Designing a minibinder for a Halomonas elongata enzyme

The target is a putative glutathione-dependent formaldehyde-activating enzyme from Halomonas elongata: MLLEGSCHCGAVRFRVVSPHPYPFNRCYCSICRKTAGGGGYAINLSGDADTLVVHGAEHTSIYQAEIDGLTSPGERHFCSRCASALWVFDPRWPELVHPFASAIDSDLPRPPERVHLMLENKPDWVEIESREQDRCFAGYPDESIAEWHARLGLEEG

The starting binder has 94 residues: SERLRRLRERQRRLIRRLFAADDRVADIDHPEAKRRADRLVRIYIRILATVRRAERSMGDPEAFERYLARIERLLDEFERRLDAFERLVERVLQ

In silico complex, binder last:
């Protein structure tokens, strides 16, 4: 699937090819909660980094979280004009890029199940609206984004 | 493998050509151009999946060679369709 995304102000637009377009993965960690500004979680997609094309790249900025005094290599890209969270790039996996589902303007398919992760960092006021088929994890899940799609037969291409 | 590396370089060049051409008609509502771009994206995903299979088969030289041949055939098909898509884009802009 070709994903098309933008920031709210329109200064940044991007495209990326994703064989894994289902927005199933709800991360409740404090970094996602605070940097995404949403209702207590973020949804990351997975795309082919070699296909990422950015218009208005001069209007992007990078945030790298500091954990126990060490800078995390994960790069959170956002619009410097409107603060929209756009994608995560981690140089440890240079073939992948992780757009935030909130930045995607093209239609996304509906996941038949969701994964709720990092629930140990979820504040009490955030409610999980889980379904029977949803999976919940205190920390990291036992499947990658690619493995989730493969297990359910949802890989595109 | 040197051959796989060369096929990956060709793959990257071809997808960049696709996005350059598609961007030129991004603001034009042209259903045929959209359908052709979508088909090219689906072929690209098949190439990517076949590359992953080739990488997992490096311990089996016969399987690895079969995957490399498939990648090359898919890239040849992609390029033929891309050439036609680029010609369509030129007609739309004239």
């Amino acid at each position: 699937m070709l994903l098309e995304g933008s920031c709210h102000c329109g200064a940044v637009r991007f495209r990326v090819v994703s064989p894994h377009p289902y927005p199933f993965n709800r991360c409740y960690c404090s970094i996602c909660r605070k940097t995404a500004g949403g209702g207590g979680y973020a949804i990351n997609l997975s795309g082919d980094a070699d296909t990422l094309v950015v218009h208005g790249a001069e209007h992007t900025s990078i945030y790298q979280a500091e954990i126990d005094g060490l800078t995390s290599p994960g790069e959170r890209h956002f619009c410097s004009r409107c603060a929209s969270a756009l994608w995560v790039f981690d140089p440890r996996w240079p073939e992948l890029v992780h757009p935030f589902a909130s930045a995607i303007d093209s239609d996304l398919p509906r996941p038949p199940e969701r994964v709720h992760l990092m629930l140990e960092n979820k504040p009490d006021w955030v409610e999980i609206e889980s379904r029977e088929q949803d999976r919940c994890f205190a920390g990291y899940p036992d499947e990658s984004i690619a493995e989730w799609h493969a297990r359910l037969g949802l890989e595109e291409g | 493998s040197e051959r796989l590396r060369r096929l990956r370089e060709r793959q990257r060049r071809l997808i960049r050509r696709l996005f350059a051409a598609d961007d030129r008609v991004a603001d034009i509502d042209h259903p045929e151009a959209k359908r052709r771009a979508d088909r090219l994206v689906r072929i690209y995903i098949r190439i990517l999946a076949t590359v992953r299979r080739a990488e997992r088969s490096m311990g089996d030289p016969e399987a690895f060679e079969r995957y490399l041949a498939r990648i090359e055939r898919l890239l040849d098909e992609f390029e033929r369709r891309l050439d036609a898509f680029e010609r369509l884009v030129e007609r739309v802009l004239q």

The site on the target spans strands carrying Leu2, Arg15, Val17, Val53 and His55, a helical stretch with Asp50 and Thr51, and loops containing Asp48, Glu95 and Glu155. The binder faces it with its first two helices. Nothing here is measured: the structures are computed, and the effect of each substitution is read from how a prediction model scores the interface. Every trial alters the working design, the best binder so far, and is compared with it.

1. What does Ile15→Asn do in the binder's first helix? Prediction: binding is far weaker. Ile15 rests against target Thr51, whereas the asparagine variant cannot be placed reliably on the target. A likely reason is that a polar amide is costly to bury without hydrogen-bond partners. Ile15 stays.

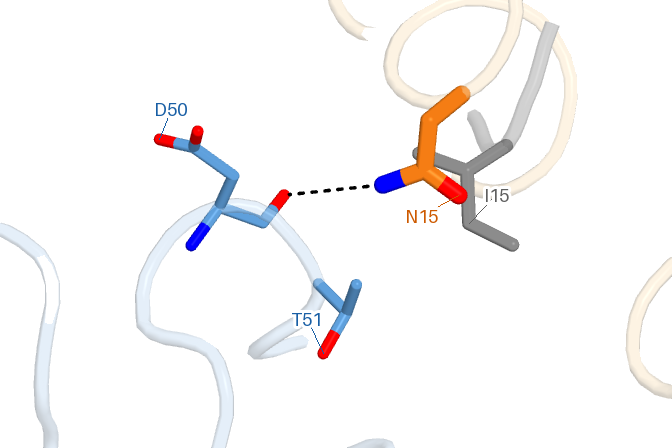
Ile15→Asn beside target Asp50 and Thr51, with the old side chain gray, the new one orange and target residues blue. The close-ups each come from a single predicted structure, whose polar contacts are dashed; a bond that most other predictions lack is treated as absent in the text.

2. How does Val41→Ile + Leu88→Val fare? Prediction: binding is about the same. In the second helix, Val41 lies against target Met1, Leu2 and Val17, while isoleucine only grazes the last two. Position 88, in the third helix, holds no lasting contact either way. Contacts elsewhere are both gained and lost, perhaps balancing out. Neither substitution is kept.

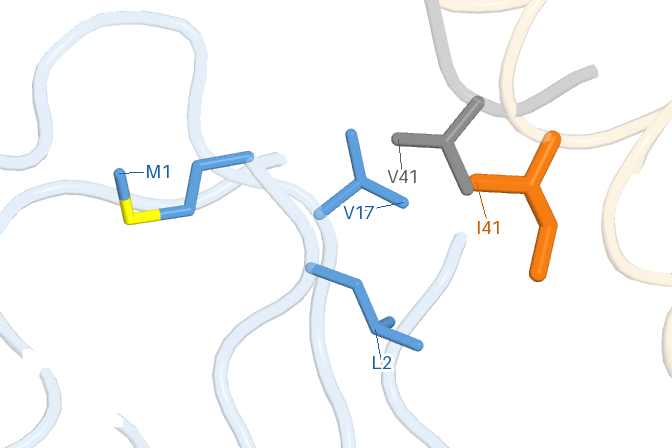
Val41→Ile with target Met1, Leu2 and Val17.

3. What follows from reversing a first-helix charge with Asp23→Arg? Prediction: the variant is far inferior by the score. Asp23 hydrogen-bonds to target His55, but with arginine no dependable binding arrangement emerges. A long, positive side chain may be unwelcome so near target Arg15. The working design retains Asp23.

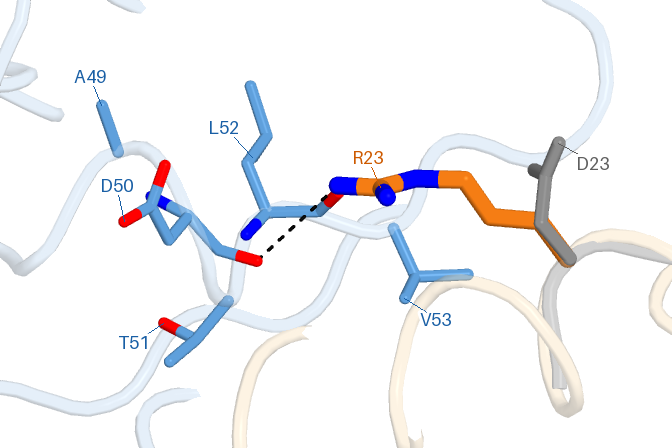
Asp23→Arg, with the earlier binder superimposed on the new pose, and target residues Ala49 through Val53.

4. What about another charge reversal, Glu55→Arg, in the second helix? Prediction: binding is stronger. Glu55 has no regular partner, while arginine forms a salt bridge with target Glu95, and binder Ile45 also gains contact with target Met1. Pairing opposite charges plausibly accounts for the gain. Arg55 enters the working design.

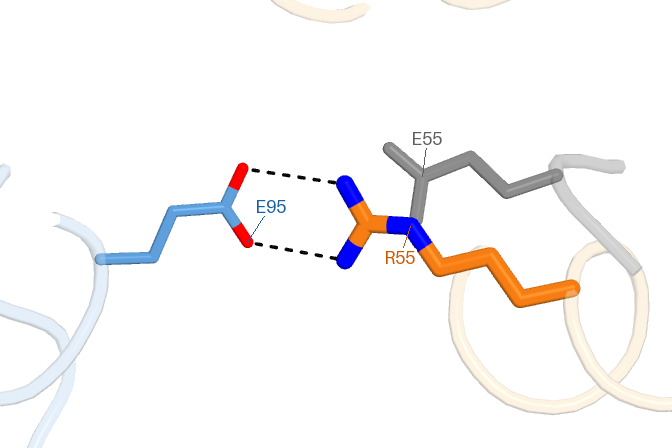
Glu55→Arg with target Glu95.

5. What happens with Arg12→His + Arg52→Asn? Prediction: much weaker binding results. Binder Arg12 lies against target Asp50 and pairs with its charge, while binder Arg52 bridges to target Glu155. With both replaced, the binder's placement becomes uncertain. Losing positive charge opposite these acids is a reasonable explanation, though this trial cannot divide the blame. Both arginines remain.

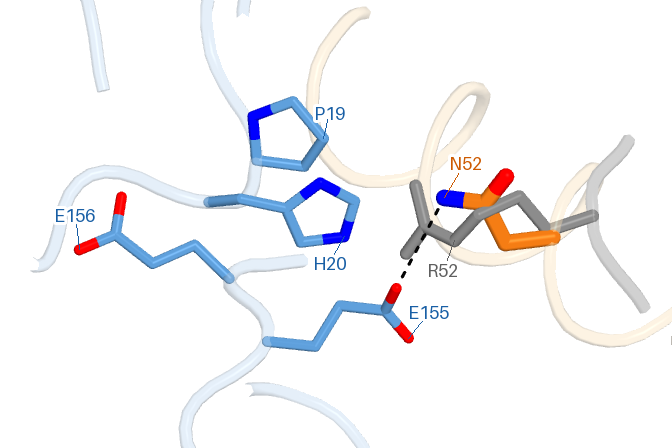
Arg52→Asn with target Pro19, His20, Glu155 and Glu156.

6. How does the first helix take Phe19→Met? Prediction: binding is far stronger. Both side chains sit against target Thr51 and Val53. Elsewhere, binder Arg16 and Asp27 gain salt bridges to target Asp50 and Arg13 respectively, and binder Arg8 loses its bridge to target Asp50. Flexible methionine may fit this patch better than a rigid ring and let the helix settle. Met19 is carried forward.

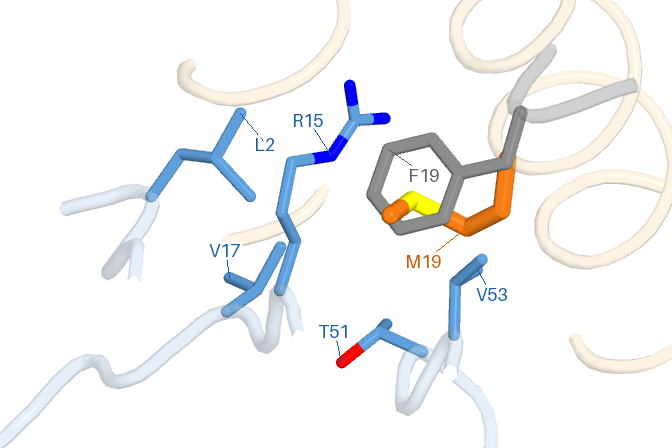
Phe19→Met with target Leu2, Arg15, Val17, Thr51 and Val53.

7. What comes of Ala26→Trp + Arg55→Glu? Prediction: the score hardly moves. Ala26, in a binder loop, only brushes target Arg15, whereas tryptophan spreads over target Arg13, Phe14, Arg15 and His55. Glu55 gives up the bridge to target Glu95, and some contacts with target Asp50 and Thr51 also vanish. The new packing may offset these losses, but tryptophan is not tested alone. The pair is set aside.

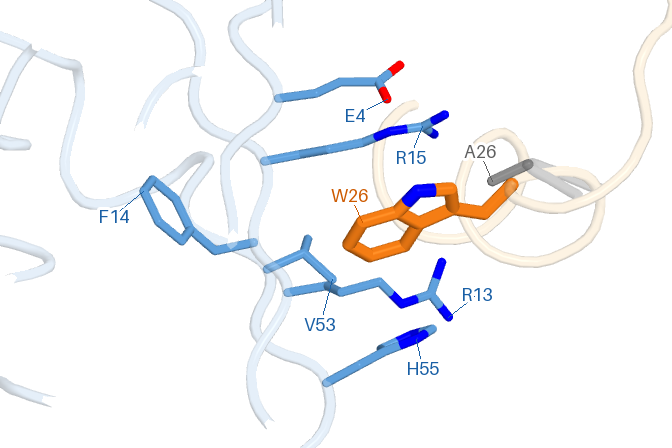
Ala26→Trp with target Arg13, Phe14, Arg15, His55 and their neighbours.

8. Where does Asp23→Lys leave the design? Prediction: it binds far more weakly. Lysine trades the hydrogen bond to target His55 for packing against target Val53 and His55 and a hydrogen bond to the backbone of target Val54. These contacts alone do not explain the drop. Since arginine also does poorly here, positive charge near target Arg15 is the likely problem. Asp23 stays.

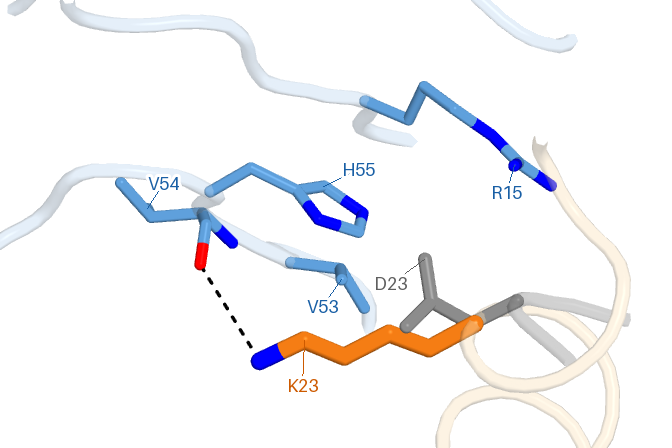
Asp23→Lys with target Arg15, Val53, Val54 and His55.

9. What is the effect of Met19→Glu + Ile45→Met? Prediction: by the score, this pair is greatly inferior. Binder Met19 covers target Thr51 and Val53, and binder Ile45 meets target Val17 and Glu156, but the variant yields no trustworthy model of the complex. Burying a charge at position 19 is a plausible cause, although Met45 may contribute. Neither is adopted.

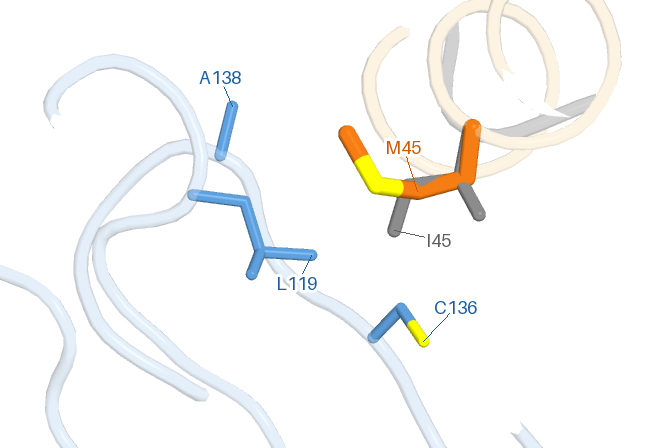
Ile45→Met, with the earlier binder superimposed on the new pose, and target Leu119, Cys136 and Ala138.

10. How does Asp23→Glu + Arg52→Tyr compare? Prediction: binding is essentially unchanged. Glu23 preserves the hydrogen bond to target His55, lies against it and target Val53, and forms a salt bridge with target Arg15. That fits a preference for an acid here. Tyr52 loses the bridge to target Glu155, but binder Arg53 takes it over, possibly masking a cost. The working design is left as it is.

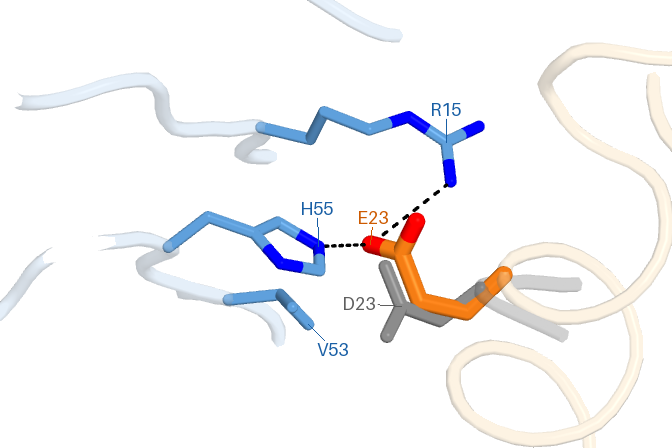
Asp23→Glu with target Arg15, Val53 and His55.

11. What does Asp22→Ala + Arg52→Ser bring? Prediction: the two designs score about level. Ala22 merely skims target Arg15, with which aspartate forms a salt bridge, and Ser52 lets go of target Glu155. Neither bridge appears essential, which points toward Arg12 as the more important loss in trial 5, without proving it. Asp22 and Arg52 remain.

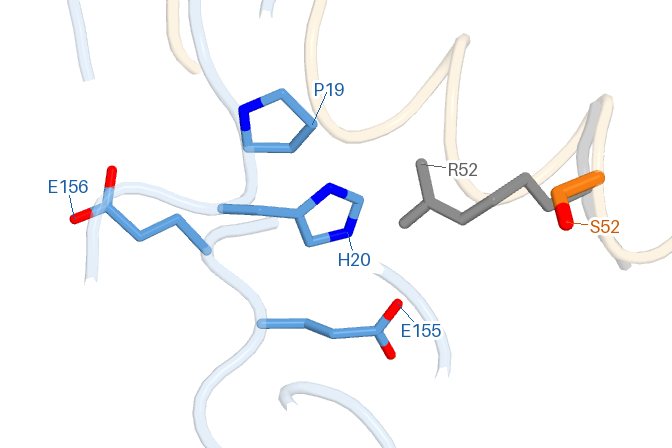
Arg52→Ser with target Pro19, His20, Glu155 and Glu156.

12. How does the design respond to Ile15→Ala + Arg46→Gln? Prediction: it binds more strongly. Position 15 shifts its contact from target Thr51 to Asp50, and binder Met19 now also reaches target Arg15. In the second helix, position 46 hardly meets target Gly157 before or after. A small nonpolar residue at 15 may allow a closer approach without asparagine's burial cost, but neither substitution is isolated. Both are carried forward.

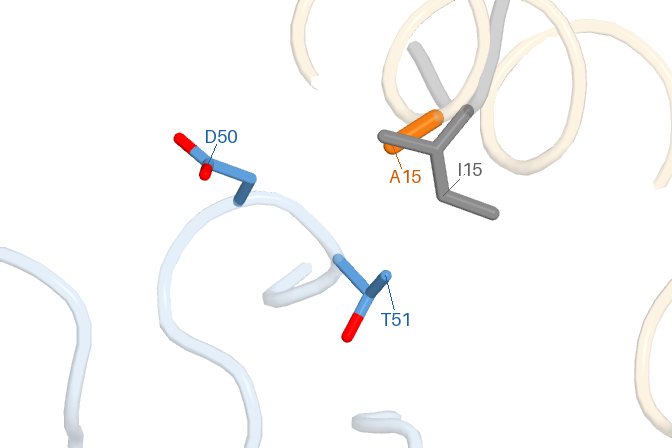
Ile15→Ala with target Asp50 and Thr51.

13. What results from Gln11→Lys + Arg16→His, both in the first helix? Prediction: the variant is slightly superior by the score. Gln11 has no consistent contact, while lysine bridges to target Asp48 and Asp50. His16 gives up arginine's bridge to target Asp50 and stays only faintly in touch with it. The small gain may reflect a better-placed positive charge. Both join the working design.

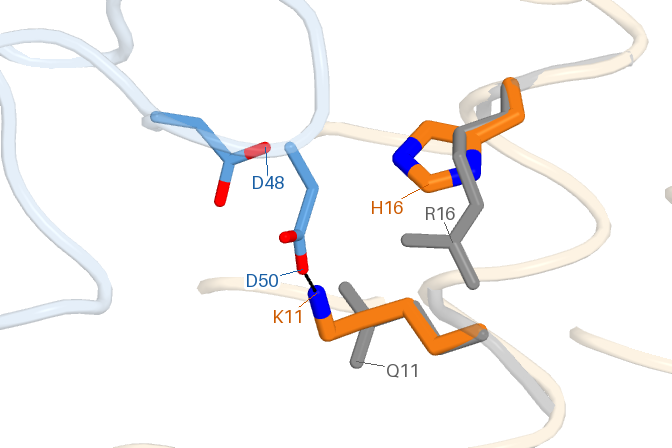
Gln11→Lys + Arg16→His with target Asp48 and Asp50.

14. What does Arg8→His do near the start of that helix? Prediction: binding holds about steady. In the working design, Arg8 forms a salt bridge with target Glu95, and histidine rests against that residue instead. The bridge may be dispensable because binder Arg55 can pair with the same acid. Arg8 is retained.

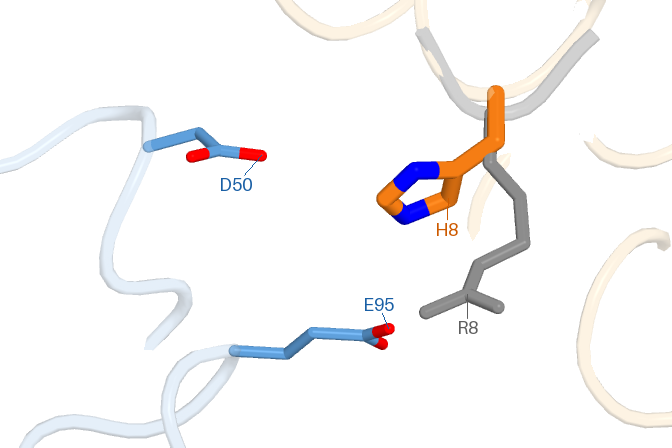
Arg8→His with target Asp50 and Glu95.

15. How does Asp22→Trp turn out? Prediction: there is no appreciable change in binding. Tryptophan exchanges the salt bridge to target Arg15 for contact with target Leu2, which binder Met19 now touches too. Binder Asp27 picks up bridges to target Arg13 and Arg15, perhaps compensating, while binder Leu48 parts from target Pro19. The substitution is not kept.

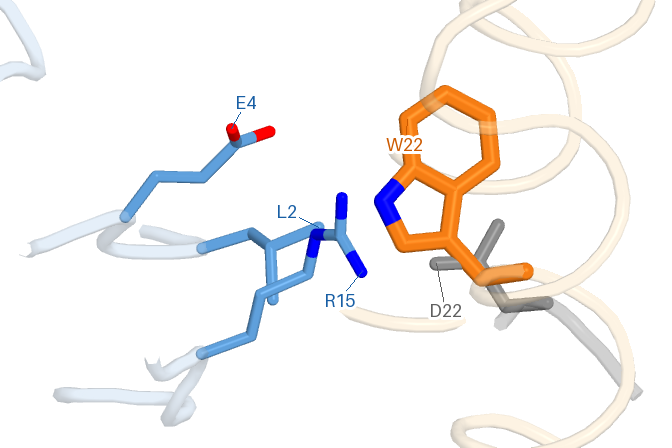
Asp22→Trp with target Leu2, Glu4 and Arg15.

16. What follows from Leu48→Tyr in the second helix? Prediction: binding is slightly weaker. Leucine sits against target Pro19 and Asp48, while tyrosine meets target Pro19 and His20. Despite some new contacts elsewhere, binder Lys11 loses its bridge to target Asp50. The larger ring may disturb the fit around these acids. Leu48 stays.

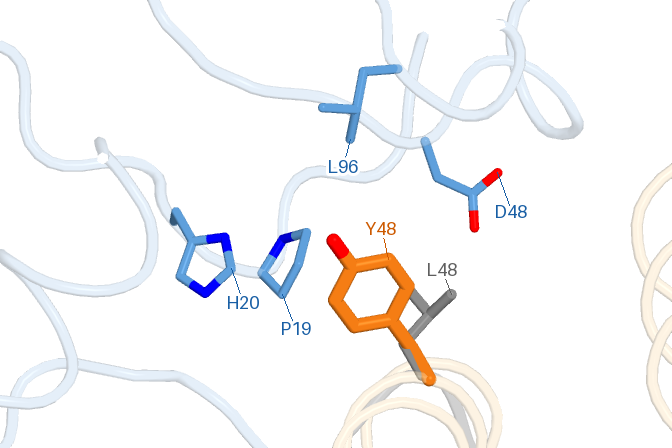
Leu48→Tyr with target Pro19, His20, Asp48 and Leu96.

The best design of the series comes from trial 13, and its predicted binding is far stronger than that of the start, with a confidently modelled interface. It carries Gln11→Lys + Ile15→Ala + Arg16→His + Phe19→Met + Arg46→Gln + Glu55→Arg: SERLRRLRERKRRLAHRLMAADDRVADIDHPEAKRRADRLVRIYIQILATVRRARRSMGDPEAFERYLARIERLLDEFERRLDAFERLVERVLQ

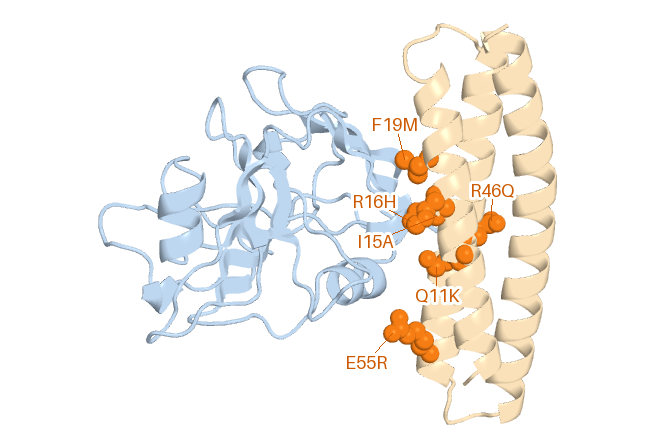
The final complex, with the target pale blue, the binder pale orange and side chains that differ from the start shown as orange spheres.

The predictions favor a binder with a nonpolar centre and matched charges around it. At the centre, they prefer methionine at binder position 19, against target Thr51 and Val53, and possibly a small nonpolar residue at 15. On the second helix, binder Val41, Tyr44, Ile45 and Leu48 cover target Val17, Pro19, Asp48 and Thr51. Positive side chains suit binder positions 11 and 12, facing the target's Asp48 and Asp50 patch, and position 55, facing target Glu95. An acid suits binder position 23, beside target Arg15 and His55. Binder positions 8, 22 and 52 appear more forgiving, although each forms a salt bridge.

In the binder, the predictions argue against a positive charge at 23, asparagine at 15 and, mildly, tyrosine at 48. A charge at 19 and the removal of Arg12 also look risky, though the evidence for each comes only from paired substitutions.